Researcher: A phenylalanine on one of the target's strands lies between the starting binder's first and third helices. The target is a Roadblock/LAMTOR2 domain-containing protein from Caballeronia, and the design is an 80-residue minibinder.

Target: MTINSEVASEPQESPPESLRTLAAHLERALDAGRNVVLMRRDAESFSVCLGNPENEDDKLKSLGTLTASTVNEILESTRAGANRLSVGDEEYRFFRSFTQIDNVGAVVFAPA

Starting binder: NEEEKKELEKRIKREILLKVYDRLEKLSPEEIEKQKDEIYDEAIKELESRGVDSPAFKDQIKYLIRDALQSIDKLIKANQ

Here is the predicted structure of the unmutated complex.
């Protein structure tokens, strides 16, 4: 018996695409000396940026968008405060926090 | 050569960030607020003693400390 029985389904333990996406952005943030910032754009999407949202002189650099579904999965798979996230063979450490930018809620991932 | 130097500096920066992270993870928000300048200064001293000159990385340390304070405060309140 090399795997769980075919008569019962089990979830695979591979990292979901949402967490692989977060990891890629965390690596970019580490390289740039900045944070990953997620801000809602509309009901279905969030902007992904690099920057420090509390420093008005630090212009946020857009990396693209994520669906709200992907962001919700990221939030369900992480927690406020200290995180240790394994994605593939890599471990990512970061702090997750919340702030507001121009009255729009923003989730911040500060990599370590 | 320059590529090897850049890889060494990247490794030094990550080591310092992880030390700062590990220290912040153990402290309450009140302890972080009291110790934040010391944590920053110690990290910068280590960076400079290892020959790395990176203003962007110094800012990264500062932001890590600040963001951790906001996040750790929420975590500690949840455990009270």
């Amino acid at each position: 018996m090399t795997i769980n029985s075919e008569v019962a389904s089990e979830p695979q333990e591979s990292p979901p695409e949402s967490l692989r996406t977060l990891a890629a952005h965390l690596e970019r943030a580490l390289d740039a000396g900045r944070n990953v910032v997620l801000m809602r754009r509309d009901a279905e999407s969030f902007s992904v940026c690099l920057g420090n949202p509390e420093n008005e002189d630090d212009k946020l650099k857009s990396l693209g968008t994520l669906t709200a579904s992907t962001v919700n999965e990221i939030l369900e798979s992480t927690r406020a405060g200290a995180n240790r996230l394994s994605v593939g063979d890599e471990e990512y450490r970061f702090f997750r926090s919340f702030t507001q930018i121009d009255n729009v809620g923003a989730v911040v991932f500060a990599p370590a | 050569n320059e590529e090897e130097k850049k890889e060494l500096e990247k490794r030094i920066k990550r080591e310092i960030l992880l030390k700062v992270y590990d220290r912040l993870e153990k402290l309450s928000p009140e302890e972080i607020e009291k110790q934040k300048d010391e944590i920053y200064d110690e990290a910068i001293k280590e960076l400079e003693s290892r020959g790395v000159d990176s203003p962007a990385f110094k800012d990264q340390i500062k932001y890590l400390i600040r963001d951790a304070l906001q996040s750790i405060d929420k975590l500690i309140k949840a455990n009270q």

Modeller: That is target Phe95. All structures and binding changes here are computed, and none is confirmed by measurement. Mutated residues always belong to the binder, and the partners they touch belong to the target.

Researcher: In helix 3, Tyr63 rests on Asn52 and hydrogen-bonds to Asn55. Asp67 bonds to Asn35, touches Ala110 and sits near Glu54. What do Y63S and D67N do?

Modeller: The modelled interaction gets much stronger, and this candidate becomes the current lead. The binder shifts, leaving Ser63 grazing Gly33 while Asn67 hydrogen-bonds to Asn52 and the Gly33 backbone. Removing a negative charge near Glu54 plausibly helps, though the smaller serine may share the credit.

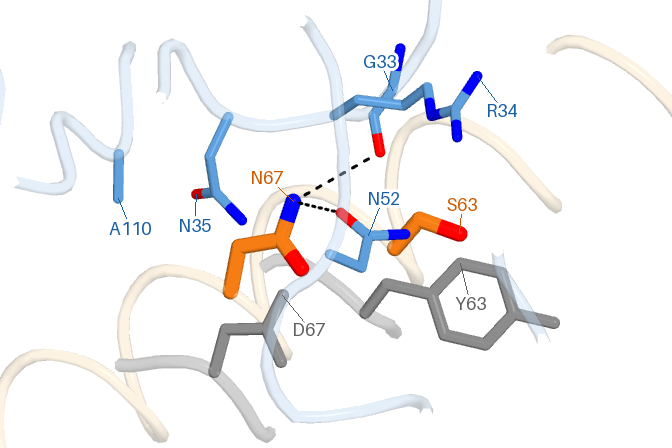
D67N and Y63S near target Gly33, Asn35 and Asn52, with the old binder laid onto the new pose, old side chains gray, new ones orange and target residues blue. In every panel, a dashed line is a polar contact in that particular model; some don't hold up in repeat predictions, and the text doesn't count them.

Researcher: Leu64 now lies against Leu30 and Gly33. What about L64Q?

Modeller: It is a far poorer predicted binder. Gln64 only brushes Arg34, and binder Asn67 loses its bond to target Gly33. A long polar side chain may fit badly here.

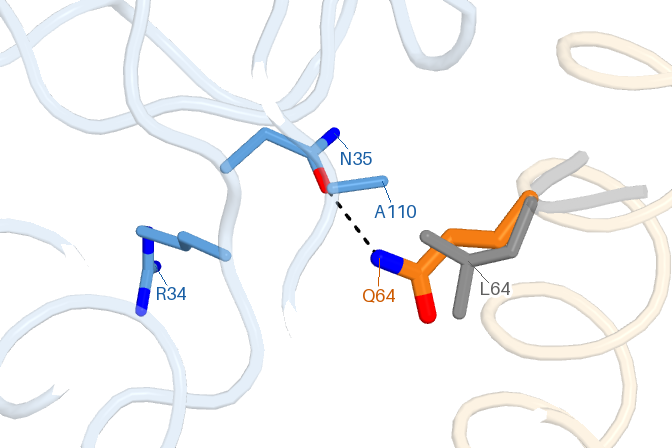
L64Q near target Arg34, Asn35 and Ala110, with the old binder laid onto the new pose.

Researcher: Lys13 bonds to the Leu30 backbone, Leu24 touches Phe95, and Ser63 skims Gly33. How do K13L, L24Q and S63E fare?

Modeller: The calculation heavily disfavors them and finds no reliable placement for the binder. A polar group facing Phe95 could be costly, but the three effects cannot be separated.

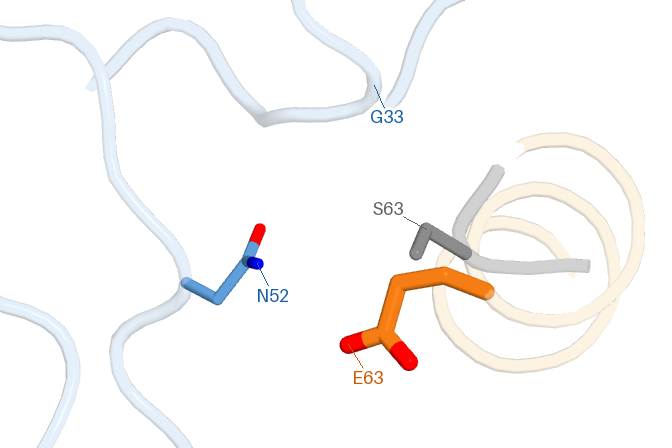
S63E near target Gly33 and Asn52, with the variant laid onto the earlier pose.

Researcher: Leu18 touches Arg93, and Ile72 touches Phe95. Tyr21 covers Arg93 through Phe95 and bonds to the Ala110 and Pro111 backbones. What follows from L18Y, Y21L and I72M?

Modeller: The modelled interaction gets much weaker. Tyr18 adds backbone hydrogen bonds and Met72 still meets Phe95, but Leu21 reaches only Arg93 and Ala112. Losing the broad aromatic ring is a likely cause.

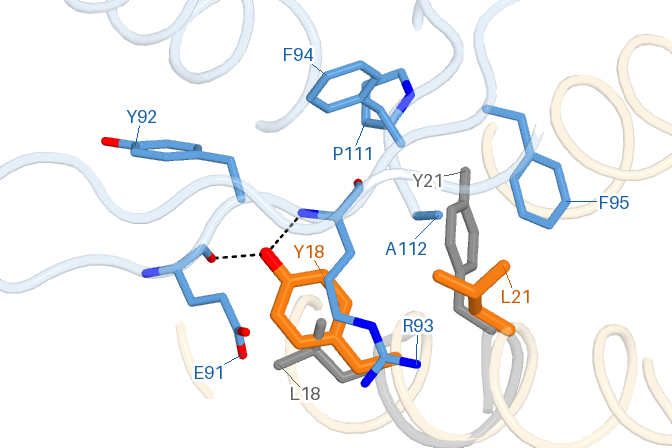
Y21L and L18Y beside target Arg93, Phe94, Phe95 and Ala112.

Researcher: With Leu18 against Arg93 and Lys74 salt-bridged to Glu54, what about L18D and K74E?

Modeller: This candidate is a poorer predicted binder. The pose moves, and Asp18 pairs with Arg93, while Glu74 abandons Glu54 for Phe98. The charge reversal may cost more than the new pair returns.

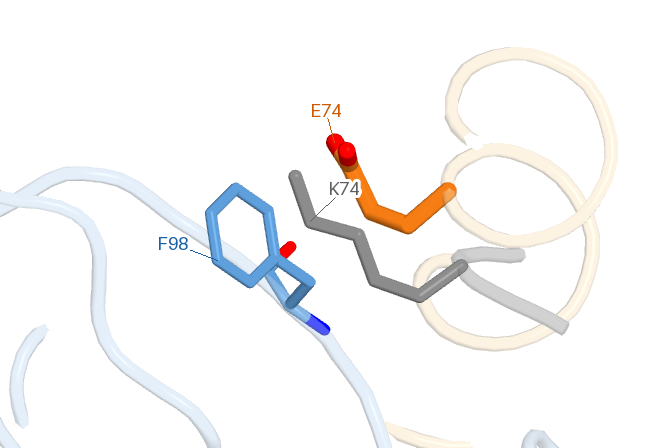
K74E near target Phe98, with the old binder laid onto the new pose.

Researcher: And K74R, at that same bridge to Glu54?

Modeller: The calculation favors it, so it joins the current lead. Arg74 keeps the bridge, hydrogen-bonds to Ser97 and lies against Thr99 and Val108. Its broad guanidinium group probably serves several partners at once.

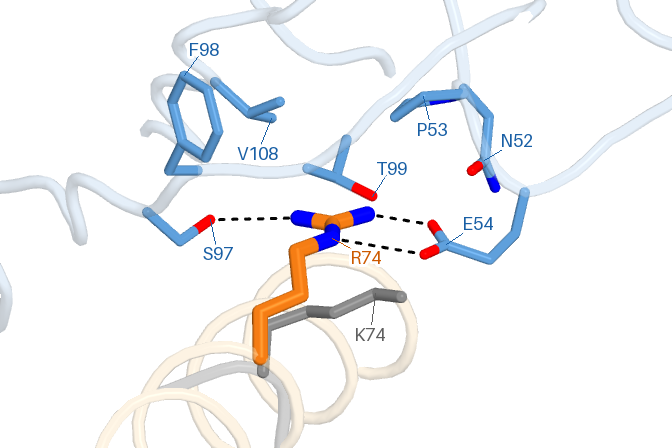
K74R among target Glu54, Ser97, Thr99 and Val108.

Researcher: Asp22 pairs with Arg84 and Arg93, and Leu64 sits by Leu30 and Gly33. What happens with D22Q and L64W?

Modeller: The result is a much poorer predicted binder, with no dependable pose. Glutamine cannot form those salt bridges, and tryptophan may be too bulky. Either could be responsible.

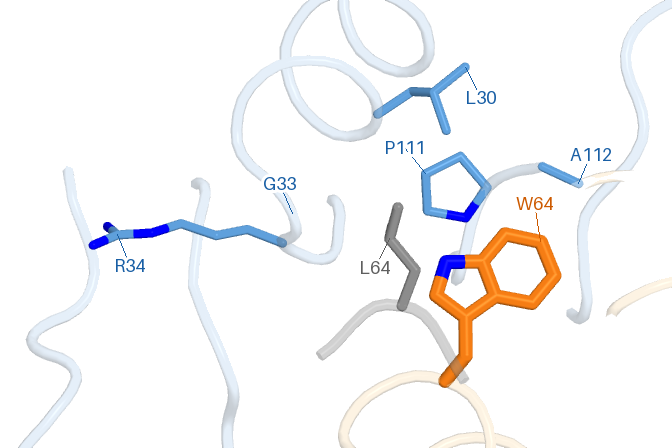
L64W near target Leu30, Gly33 and Pro111, with the variant laid onto the earlier pose.

Researcher: Arg14 touches Leu30 and Ala112, and Ser63 skims Gly33. Glu25 bridges to Arg84 and Arg93 and touches Ala82 and Phe95. How about R14Q, E25D and S63M?

Modeller: The modelled interaction weakens sharply. Gln14 keeps only Leu30, Met63 settles on Gly33, and Asp25 has no lasting partner. Aspartate may be too short to reach the arginines.

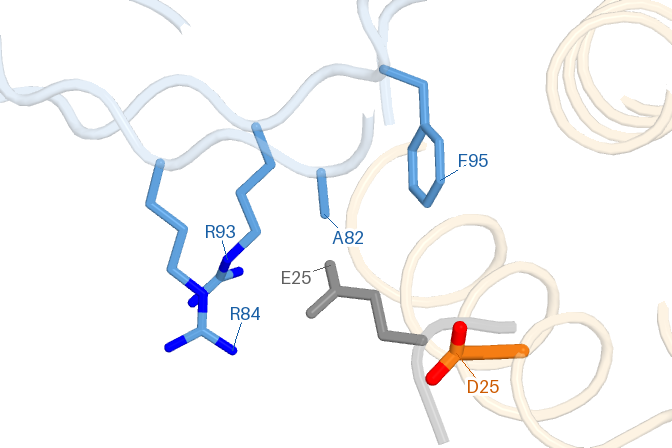
E25D near target Ala82, Arg84, Arg93 and Phe95.

Researcher: Ser71 and Ile72 both meet Phe95, while Arg74 engages Glu54 and Ser97. What do S71V, I72A and R74K give?

Modeller: They are strongly disfavored by the calculation. Val71 and Ala72 still touch Phe95, but Lys74 merely grazes Phe98 and Thr99. Thinner packing from alanine may compound the loss of arginine's network.

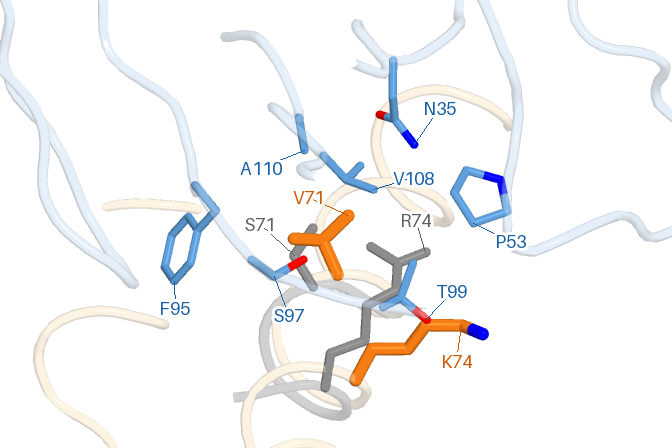
R74K and S71V near target Phe95, Ser97, Thr99 and Ala110.

Researcher: Lys10 pairs with Asp31, Arg66 brushes Asn52, and Arg74 holds Glu54. What about K10L, R66Y and R74K?

Modeller: The modelled interaction gets weaker. In a shifted pose, Tyr66 rests on Glu54, but neither Leu10 nor Lys74 keeps a partner. Giving up both salt bridges probably contributes.

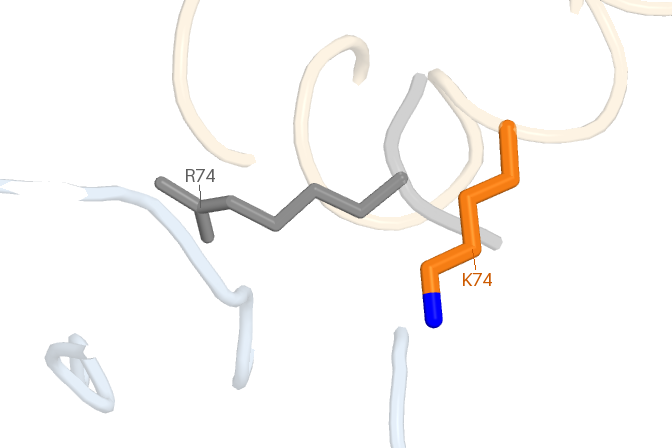
R74K, with the old binder laid onto the new pose and no target residue near enough to draw.

Researcher: Glu3 has no regular partner, whereas Tyr21 covers Phe94 and Phe95 and bonds to the Ala110 and Pro111 backbones. How do E3K and Y21F compare?

Modeller: Predicted binding is about the same, so the current lead stays. Lys3 also finds no partner, and Phe21 retains the packing. This suggests the ring matters more than the hydroxyl.

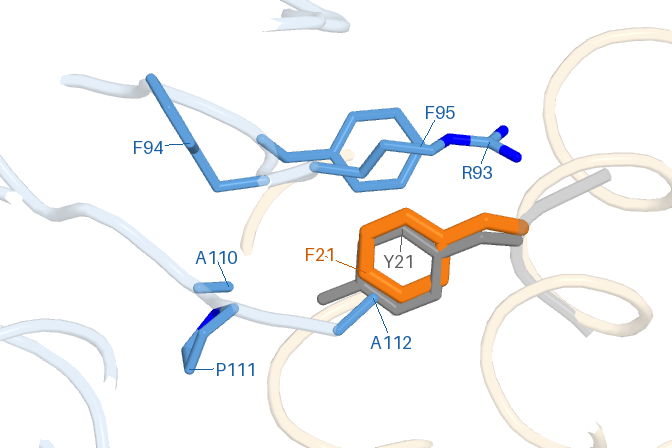
Y21F against target Arg93, Phe94, Phe95, Pro111 and Ala112.

Researcher: Asn67 bonds to Gly33 and Asn52, Gln70 grazes Asn52 and Glu54, and Leu75 lies on Ala80, Gly81 and Ser97. What of N67H, Q70R and L75F?

Modeller: That makes a far poorer predicted binder. The pose changes, His67 bonds to Ser97 instead, and Arg70 and Phe75 make only glancing contact. These larger side chains may not fit the lead's arrangement.

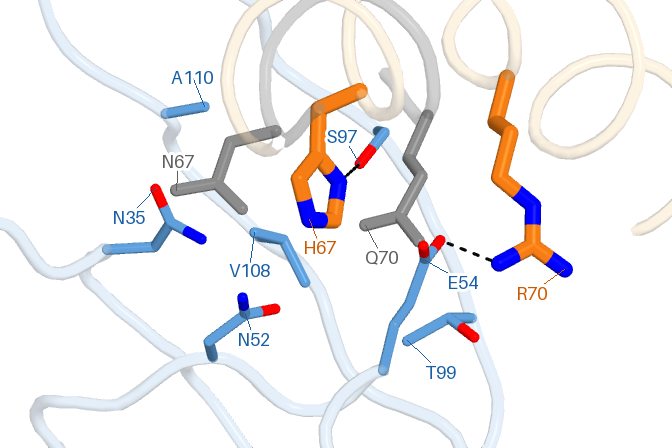
N67H and Q70R near target Glu54, Ser97, Val108 and Ala110, with the old binder laid onto the new pose.

Researcher: Tyr21 and Ser71 both touch Phe95, and Leu75 covers Ala80, Gly81 and Ser97. What about Y21F, S71A and L75I?

Modeller: The calculation is essentially indifferent, and the current lead is kept. Phe21 packs broadly, Ala71 skims Phe95, and Ile75 retains Gly81 and Ser97. Binder Asp22 and Glu25 lose their bridges to target Arg93, so those may be dispensable here.

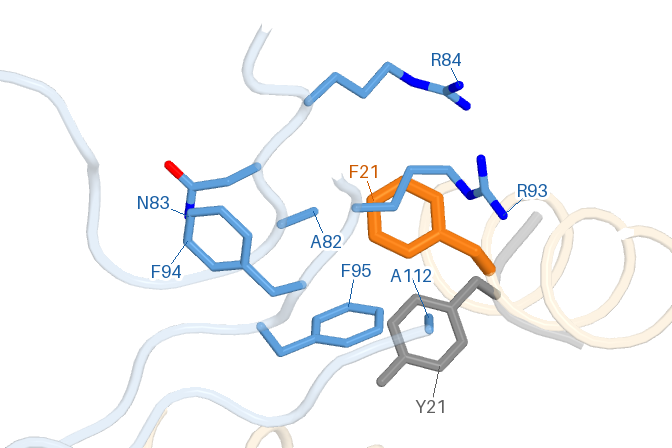
Y21F among target Ala82, Arg84, Arg93, Phe95 and Ala112.

Researcher: Tyr21 and Ile72 contact Phe95, and Leu64 contacts Leu30 and Gly33. How do Y21R, L64F and I72E do?

Modeller: They are heavily disfavored, and no trustworthy pose emerges. Two charges would face a nonpolar ring, and Phe64 may crowd its site, but no single cause is isolated.

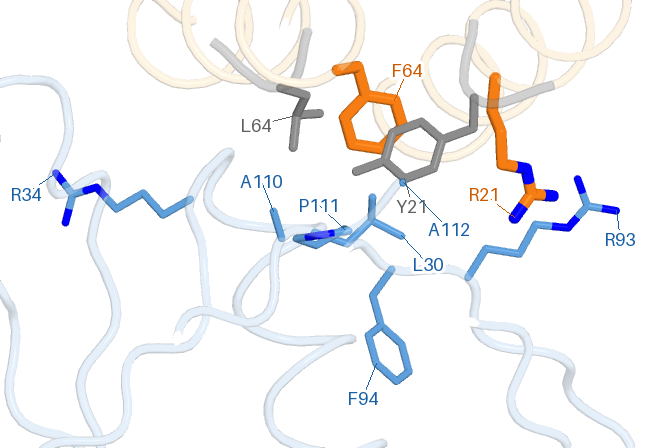
Y21R and L64F near target Leu30, Arg93, Phe94 and Ala112.

Researcher: Gln60 bonds to the Asp31 backbone, Leu64 rests on Leu30 and Gly33, and Ala68 meets Phe95. What comes of Q60L, L64S and A68M?

Modeller: This is a better predicted binder and becomes the current lead. Leu60 packs against Ala32, Ser64 just grazes Leu30 and Gly33, and Met68 spans Phe95 and Ala112. Binder Tyr21 now bonds to the target's Asn83 backbone. Shrinking residue 64 may make room for methionine one turn along, though none of the three appears alone.

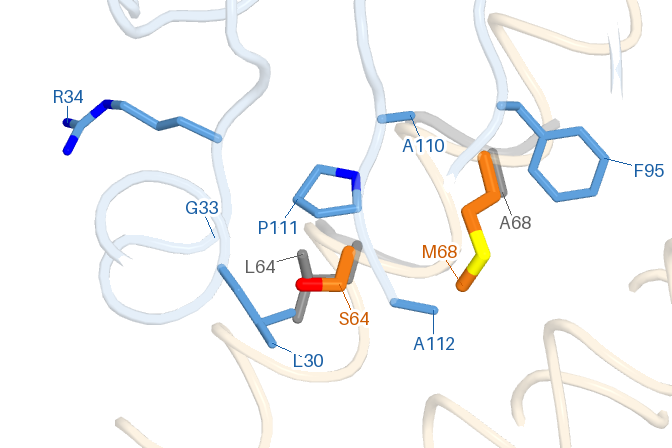
A68M and L64S near target Leu30, Gly33, Phe95 and Ala112.

Researcher: Ser63 now sits against Gly33. What does S63Y do?

Modeller: The modelled interaction is about unchanged, so serine stays. Tyr63 also touches Gly33. That tolerance hints that D67N drove the first gain, although the surroundings have since changed.

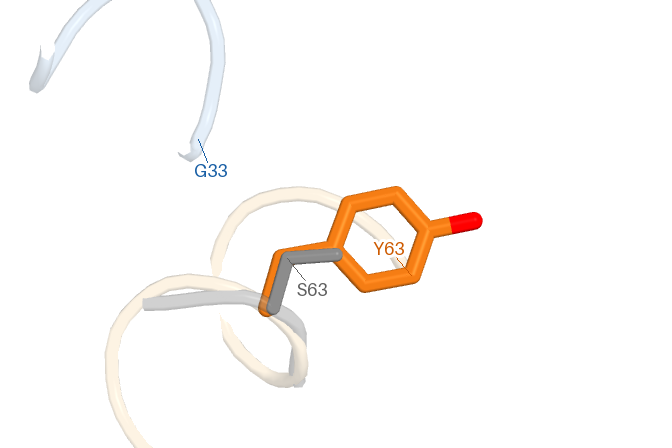
S63Y beside target Gly33.

Researcher: Which design comes out best overall?

Modeller: The one carrying Q60L, Y63S, L64S, D67N, A68M and K74R. It is a far better predicted binder than the start, with a confidently modelled interface.

Final binder: NEEEKKELEKRIKREILLKVYDRLEKLSPEEIEKQKDEIYDEAIKELESRGVDSPAFKDLIKSSIRNMLQSIDRLIKANQ

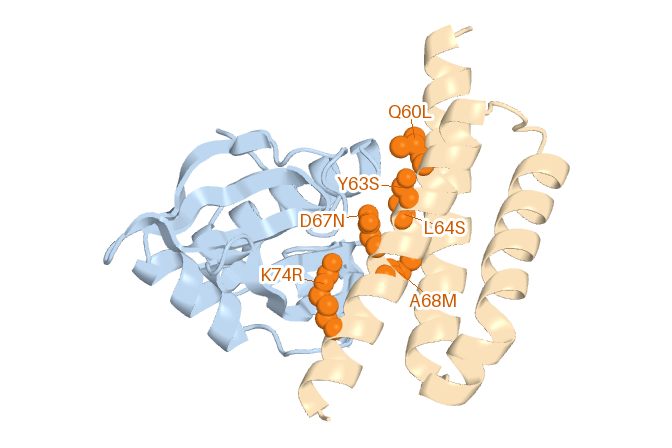
The final complex, with the target pale blue, the binder pale orange and side chains that differ from the start as orange spheres.

Researcher: So what does this target want from a binder?

Modeller: The predictions favor nonpolar cover for target Phe95: an aromatic ring at binder position 21, with Leu24, Met68 and Ile72 around it. Binder Leu60 and Leu75 extend the packing onto target Ala32 and Ala80. At the edges, they favor binder Asp22 and Glu25 facing target Arg84, Lys10 facing target Asp31, neutral Asn67 bonding to target Gly33 and Asn35, and Arg74 reaching target Glu54 and Ser97. Binder position 63 accepts serine or tyrosine.

The calculation disfavors glutamine at binder position 64. Judging from combined mutations, it also argues against large aromatics there, charges against target Phe95 and acidic side chains near target Glu54.